Editing an antibody Fv against a winged helix-turn-helix protein

The starting design is an antibody Fv docked on a mostly helical face of its target, a winged helix-turn-helix domain-containing protein from Micrococcales.

Target: MPEDTTLHVGRCVLDPVARELTCDGEPVQLSPRELQLAHLLMSHADRVVTRREALEAVWGSAARENVLDVYIRYLRARLGADAIATARGIGYRFLG

Starting Fv: VH: QVQLQESGPGLVAPSQSLSITCTVSGFSLSKYEMNWVRQPPGKGLEWLGMIDAYGFTFYNSALKSRLSISKDNSKSQVFLKMNSLHTDDTARYYCAREEGSEFSYWGQGTTLTVSS VL: DIVLTQSPASLSASVGETVTITCRASGNIFDLLAWYQQKQGKSPQLLVYSSSNLADGVPSRFSGSGSGTQYSLKINSLQPEDFGSYYCQHSLDLPPTFGGGTKLEIK

Nothing here has been made or tested; all structures and binding effects are computed. H: and L: mark heavy and light chain residues, numbered sequentially along each chain, and unprefixed residues are the target's.

CDR-H2 rests on R19 and P32, while CDR-H3 reaches R33 and W59. CDR-L3 spans S31 to R33, W59 and Y71, and CDR-L1 and CDR-L2 cover the stretch from A62 to V70. Each trial edits the incumbent, meaning the best design so far.

1. H:G100->L and H:S101->L. The glycine grazes W59 and G60, and the serine hydrogen-bonds to the W59 backbone. This variant will presumably bind far more weakly than the incumbent. No reliable pose emerges. Two leucines may crowd the target loop, and neither side chain can hydrogen-bond.

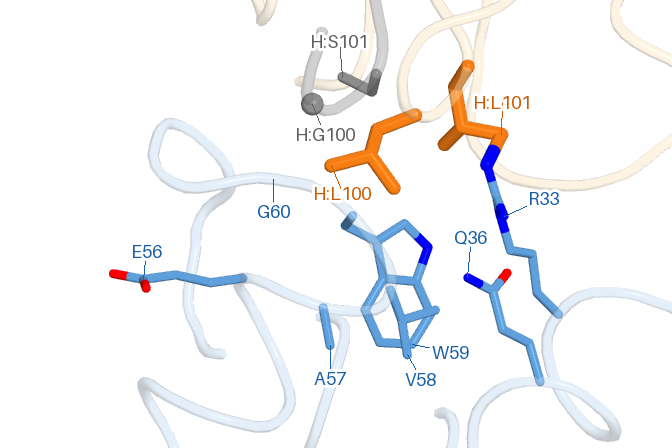
H:G100->L and H:S101->L near W59 and G60, with old side chains gray, new ones orange and target residues blue. The close-ups each come from a single predicted structure, whose polar contacts are dashed; the text counts only contacts that most of the models share.

2. L:S52->L and L:D93->N. The serine has no steady contact, while the aspartate hydrogen-bonds to S31, Y71 and the R33 backbone. Binding probably deteriorates sharply, and the placement becomes uncertain. I suspect the aspartate, since asparagine swaps its charge and one acceptor oxygen for a donor group.

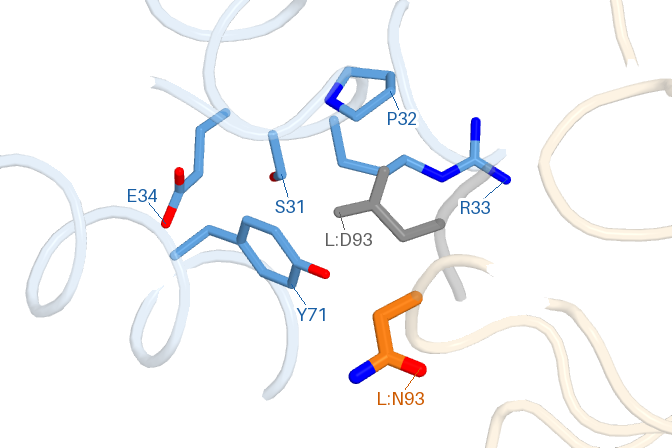
L:D93->N with S31, R33 and Y71.

3. H:F56->W and L:L94->Y. The old residues lie against R19 and P32, respectively. The predicted interaction gains greatly in strength, making this the incumbent. The tryptophan adds L35, the tyrosine adds R33, and the backbones of H:T57 and L:S91 now hydrogen-bond to R19 and R33. Broad rings plausibly cover these surfaces better, though the credit is shared.

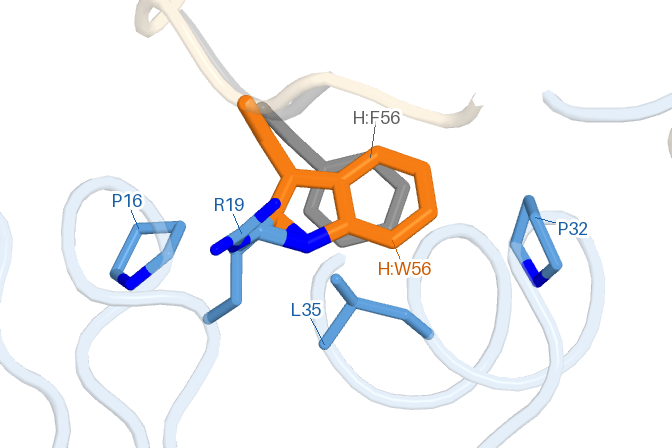
H:F56->W with R19 and L35, the old binder overlaid on the new pose.

4. L:L92->S and L:Y94->F. The leucine leans on Y71 and bonds to W59 through its backbone; the tyrosine covers P32 and R33. The thing to know about this pair is that it is predicted to weaken binding severely. With no trustworthy pose, I cannot separate losing the leucine's bulk from losing the tyrosine's hydroxyl.

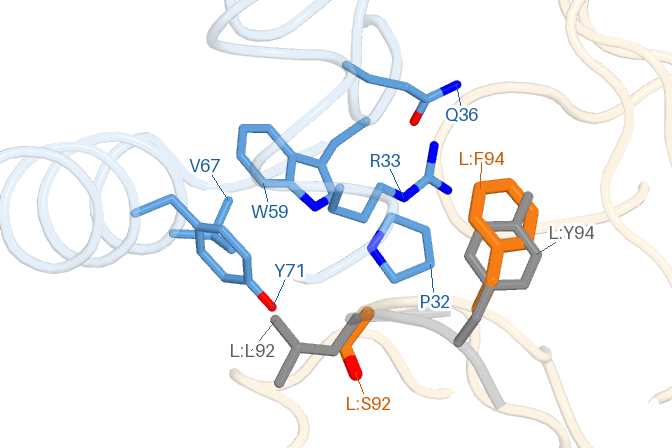
L:L92->S and L:Y94->F with P32, R33, W59 and Y71.

5. H:S101->V and L:F30->I. The serine touches W59 and bonds to its backbone; the phenylalanine sits on V67 and V70. Here the binder is expected to underperform the incumbent. Both replacements keep their packing partners, but the serine's hydrogen bond goes, as does the H:E98 salt bridge to R33. Those polar losses may outweigh a new bond from L:Y94 to R33.

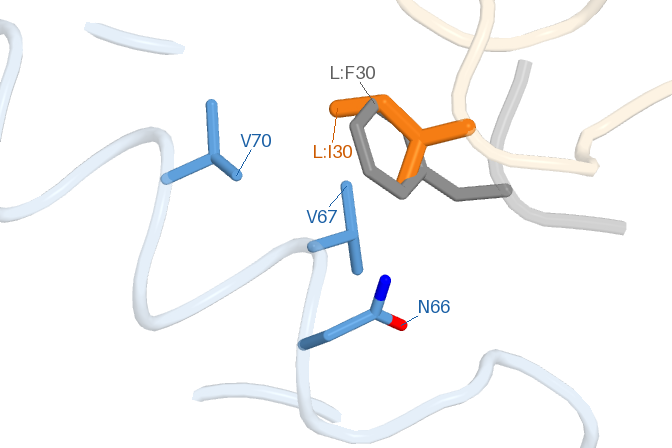
L:F30->I with N66, V67 and V70.

6. L:L32->G and L:Y94->N. The leucine nestles among W59, A63 and V67, and the tyrosine lies over P32 and R33. All told, the variant is modelled to bind far more weakly. It finds no dependable pose, probably because both edits strip out nonpolar surface.

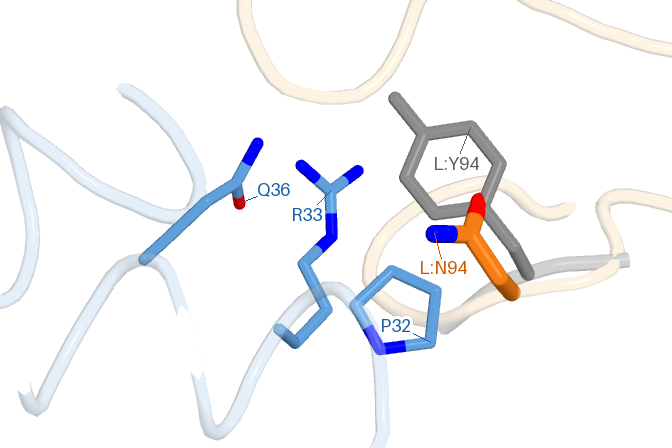
L:Y94->N with P32 and R33, the variant overlaid on the earlier pose.

7. H:W56->L and L:Y94->L. These rings cover R19 and L35, and P32 and R33, respectively. The variant will presumably bind much more weakly. H:L56 touches only P16, and L:L94 only P32. Leucine seems too small to span these patches at one or both positions.

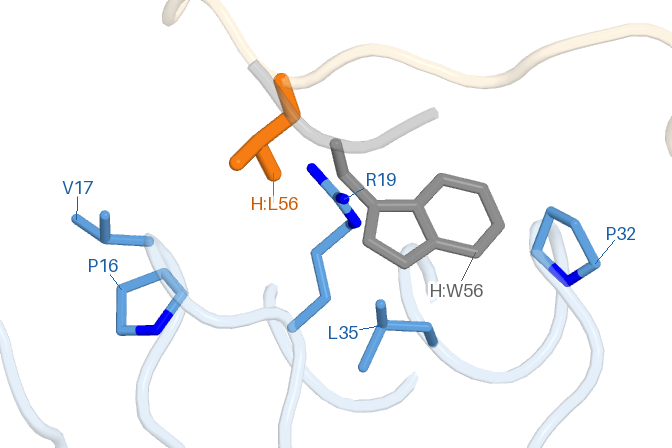
H:W56->L with P16, R19 and L35.

8. H:T57->S and H:E102->A. The threonine's backbone bonds to R19, while the glutamate makes no lasting contact. Binding probably improves, and both edits carry forward. The R19 bond survives, the alanine stays clear of the target, and H:S101 stops packing on W59. These contacts do not explain the gain.

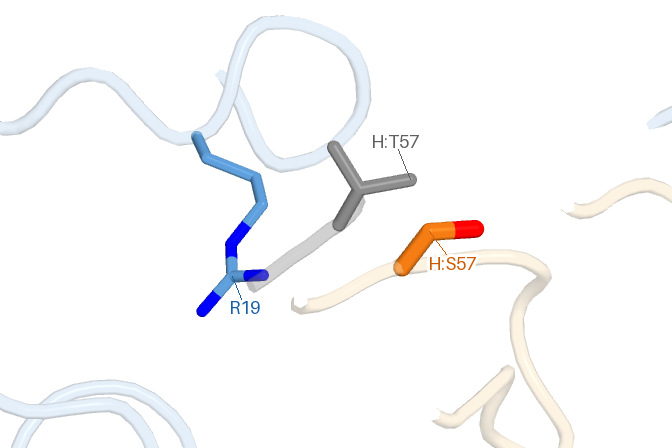
H:T57->S beside R19.

9. H:S57->G and L:F30->I. The serine holds the backbone bond to R19, and the phenylalanine covers V67 and V70. The computed interaction loses strength against the incumbent. Isoleucine still meets both valines, but glycine only brushes R19. Its flexibility may loosen the backbone that made the bond, although the isoleucine could also contribute.

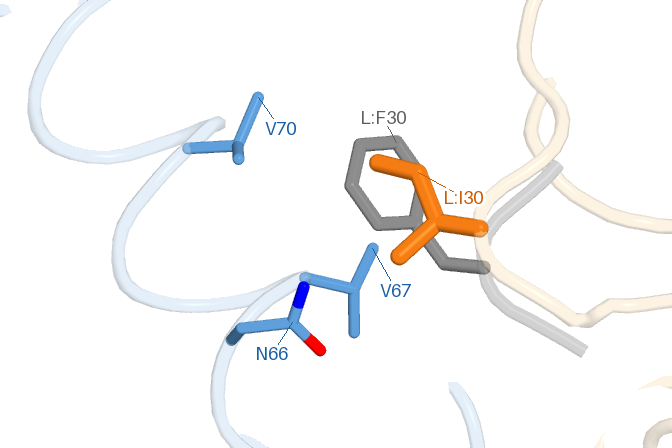
L:F30->I against V67 and V70.

10. H:Y54->L and L:L92->V. The tyrosine rests on H39; the leucine rests on Y71, its backbone bonding to R33 and W59. This pair is predicted to weaken the interaction. Valine keeps all those contacts, whereas H:L54 hardly reaches H39, so the lost ring is the likelier cause.

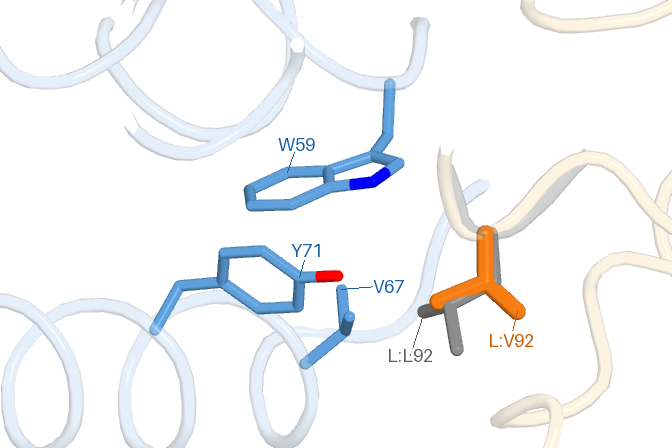
L:L92->V with W59, V67 and Y71.

11. L:D93->K and L:Y94->E. The aspartate bonds to S31, Y71 and the R33 backbone, and the tyrosine covers P32 and R33. This binder is expected to fall far short of the incumbent, with no settled pose. Lysine cannot accept those hydrogen bonds and brings positive charge near R33, while glutamate is probably a poor cover for proline.

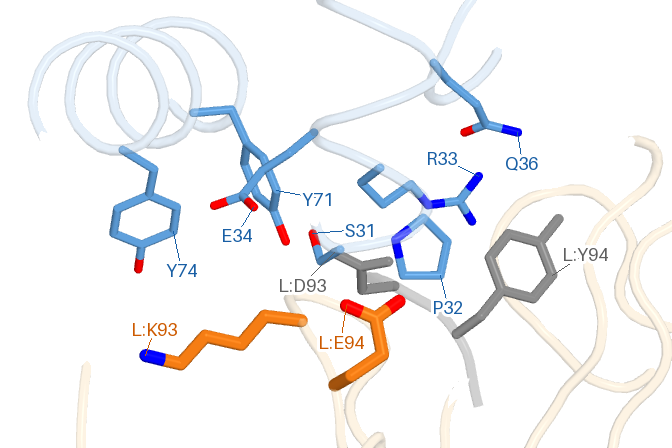
L:D93->K and L:Y94->E with S31, P32, R33 and Y71.

12. H:M50->F and L:Y94->M. The methionine skims Q36, and the tyrosine spans P32 and R33. Overall, predicted binding is far weaker. H:F50 still only skims Q36, while L:M94 keeps P32 alone. The backbones of L:S91 and L:L92 also lose R33, suggesting that the tyrosine helps position that arginine.

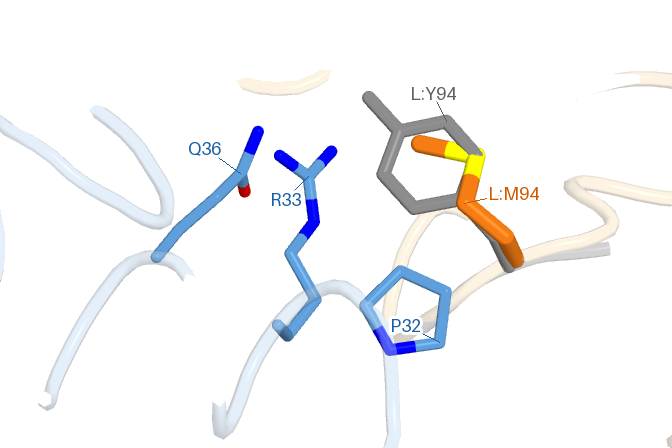
L:Y94->M with P32, R33 and Q36.

13. L:F30->V and L:Y94->S. The first ring covers V67 and V70, the second P32 and R33. The variant will presumably bind much more weakly. Valine meets N66 and V67 but misses V70, and serine touches only P32. Although H:D52 gains a bond to Q36, the same two backbone bonds to R33 vanish, again pointing to a supporting role for the tyrosine.

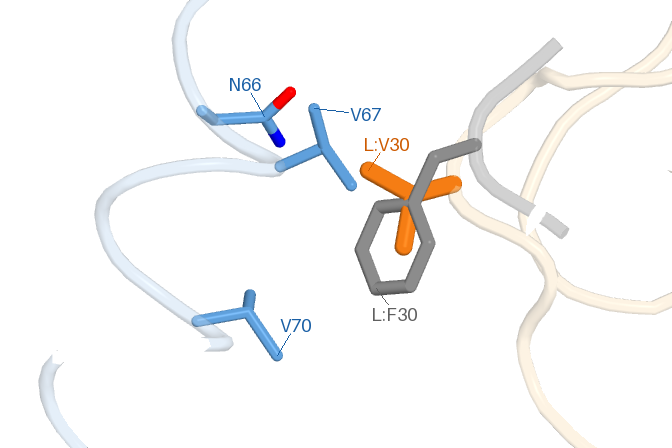
L:F30->V with N66, V67 and V70.

14. L:F30->Y and L:L92->F. The phenylalanine contacts V67 and V70; the leucine contacts Y71, with backbone bonds to R33 and W59. Binding probably deteriorates badly. Tyrosine keeps both valines, while L:F92 reaches V67 and trades its R33 bond for one to Y71. The larger ring may displace CDR-L3, or the added hydroxyl may suit the nonpolar patch poorly.

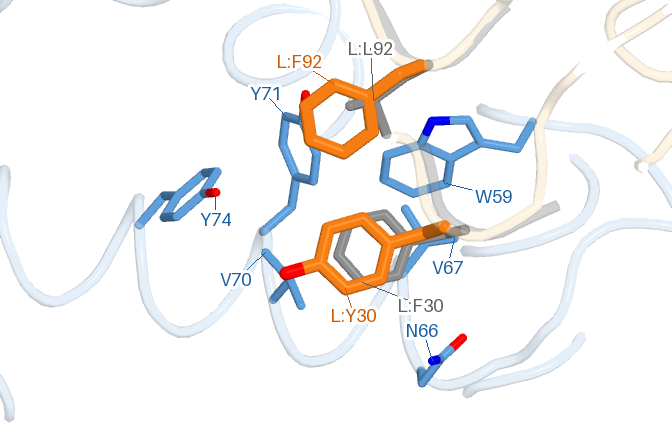
L:L92->F and L:F30->Y with W59, V67, V70 and Y71.

15. H:W56->L and L:D93->M. In the incumbent, the tryptophan contacts P16, R19, L35 and H39 and bonds to the P16 backbone; the aspartate bonds to S31, R33 and Y71. The modelled interaction loses a great deal of strength. Leucine retains only R19 and L35, and methionine merely grazes R33 and Y71. Losing hydrogen bonds at both sites is the likely cost.

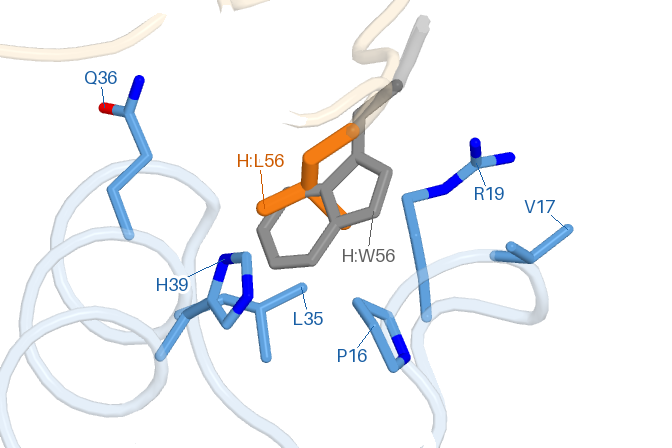
H:W56->L with P16, R19, L35 and H39.

16. H:G100->N and L:S91->G. The glycine lightly touches W59 and G60, and the serine's backbone bonds to R33. This pair is predicted to strengthen the interaction and becomes the incumbent. Asparagine bonds to the S61 backbone, H:S101 adds a backbone-to-backbone bond with W59, and L:G91 keeps R33. Polar pairing with the loop's backbone plausibly helps, though neither edit is isolated.

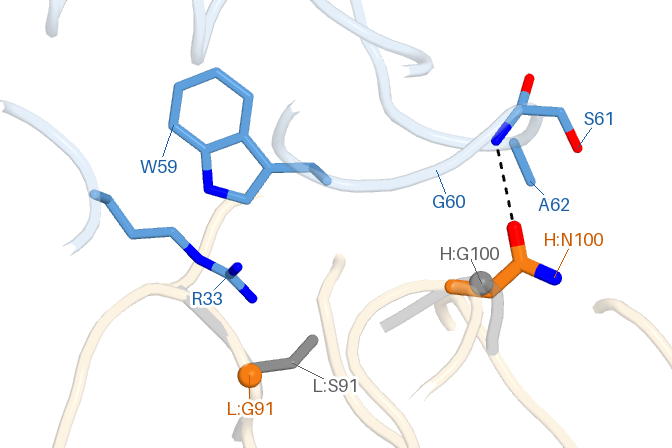
H:G100->N and L:S91->G with R33, W59, G60 and S61.

17. L:F30->L and L:S51->A. The phenylalanine now touches N66, V67 and V70, and the serine has no steady partner. This binder is expected to roughly match the incumbent, which stays. Leucine drops N66 but covers both valines, apparently well enough. Elsewhere, gains such as an H:E33 salt bridge to R33 may offset losses such as the L:L92 bond to R33.

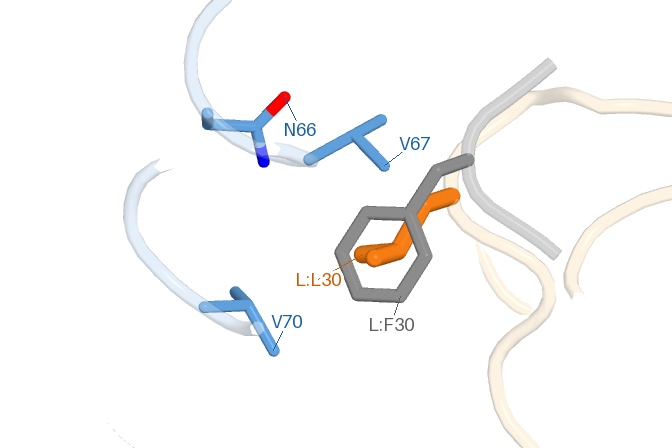
L:F30->L with N66, V67 and V70.

The best design is the one from trial 16, carrying H:F56->W, H:T57->S, H:G100->N, H:E102->A, L:S91->G and L:L94->Y. It is predicted to bind far better than the start, with a confidently modelled interface.

Final Fv: VH: QVQLQESGPGLVAPSQSLSITCTVSGFSLSKYEMNWVRQPPGKGLEWLGMIDAYGWSFYNSALKSRLSISKDNSKSQVFLKMNSLHTDDTARYYCAREENSAFSYWGQGTTLTVSS VL: DIVLTQSPASLSASVGETVTITCRASGNIFDLLAWYQQKQGKSPQLLVYSSSNLADGVPSRFSGSGSGTQYSLKINSLQPEDFGSYYCQHGLDYPPTFGGGTKLEIK

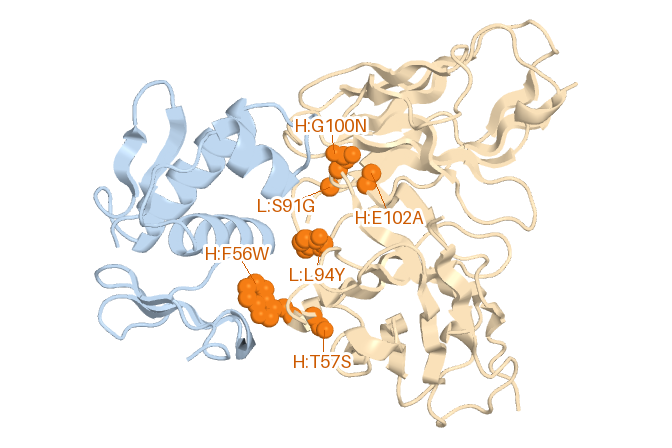
The final complex, target pale blue and binder pale orange, with side chains that differ from the start as orange spheres.

So what does this target want? Since the edits come in pairs, single-position preferences are inferences. The predictions favor surrounding R33 with an acid at H:98, backbone hydrogen bonds from L:91 and L:92, and tyrosine at L:94, which also covers P32. They favor aspartate at L:93 to bond with S31, Y71 and the R33 backbone.

Over P16, R19, L35 and H39, they favor broad aromatics: tryptophan at H:56 and tyrosine at H:54, with serine at H:57 keeping its backbone bond to R19. The backbone from W59 to S61 suits small polar partners, asparagine at H:100 and serine at H:101. Nonpolar surfaces are best met by leucine at L:32 for W59, leucine at L:92 for Y71, and phenylalanine or leucine at L:30 for V67 and V70.

The predictions argue against replacing L:D93 or L:Y94, even conservatively, and against shrinking the CDR-H2 rings. They also disfavor hydrophobic side chains at the CDR-H3 tip and beta-branched ones at L:30.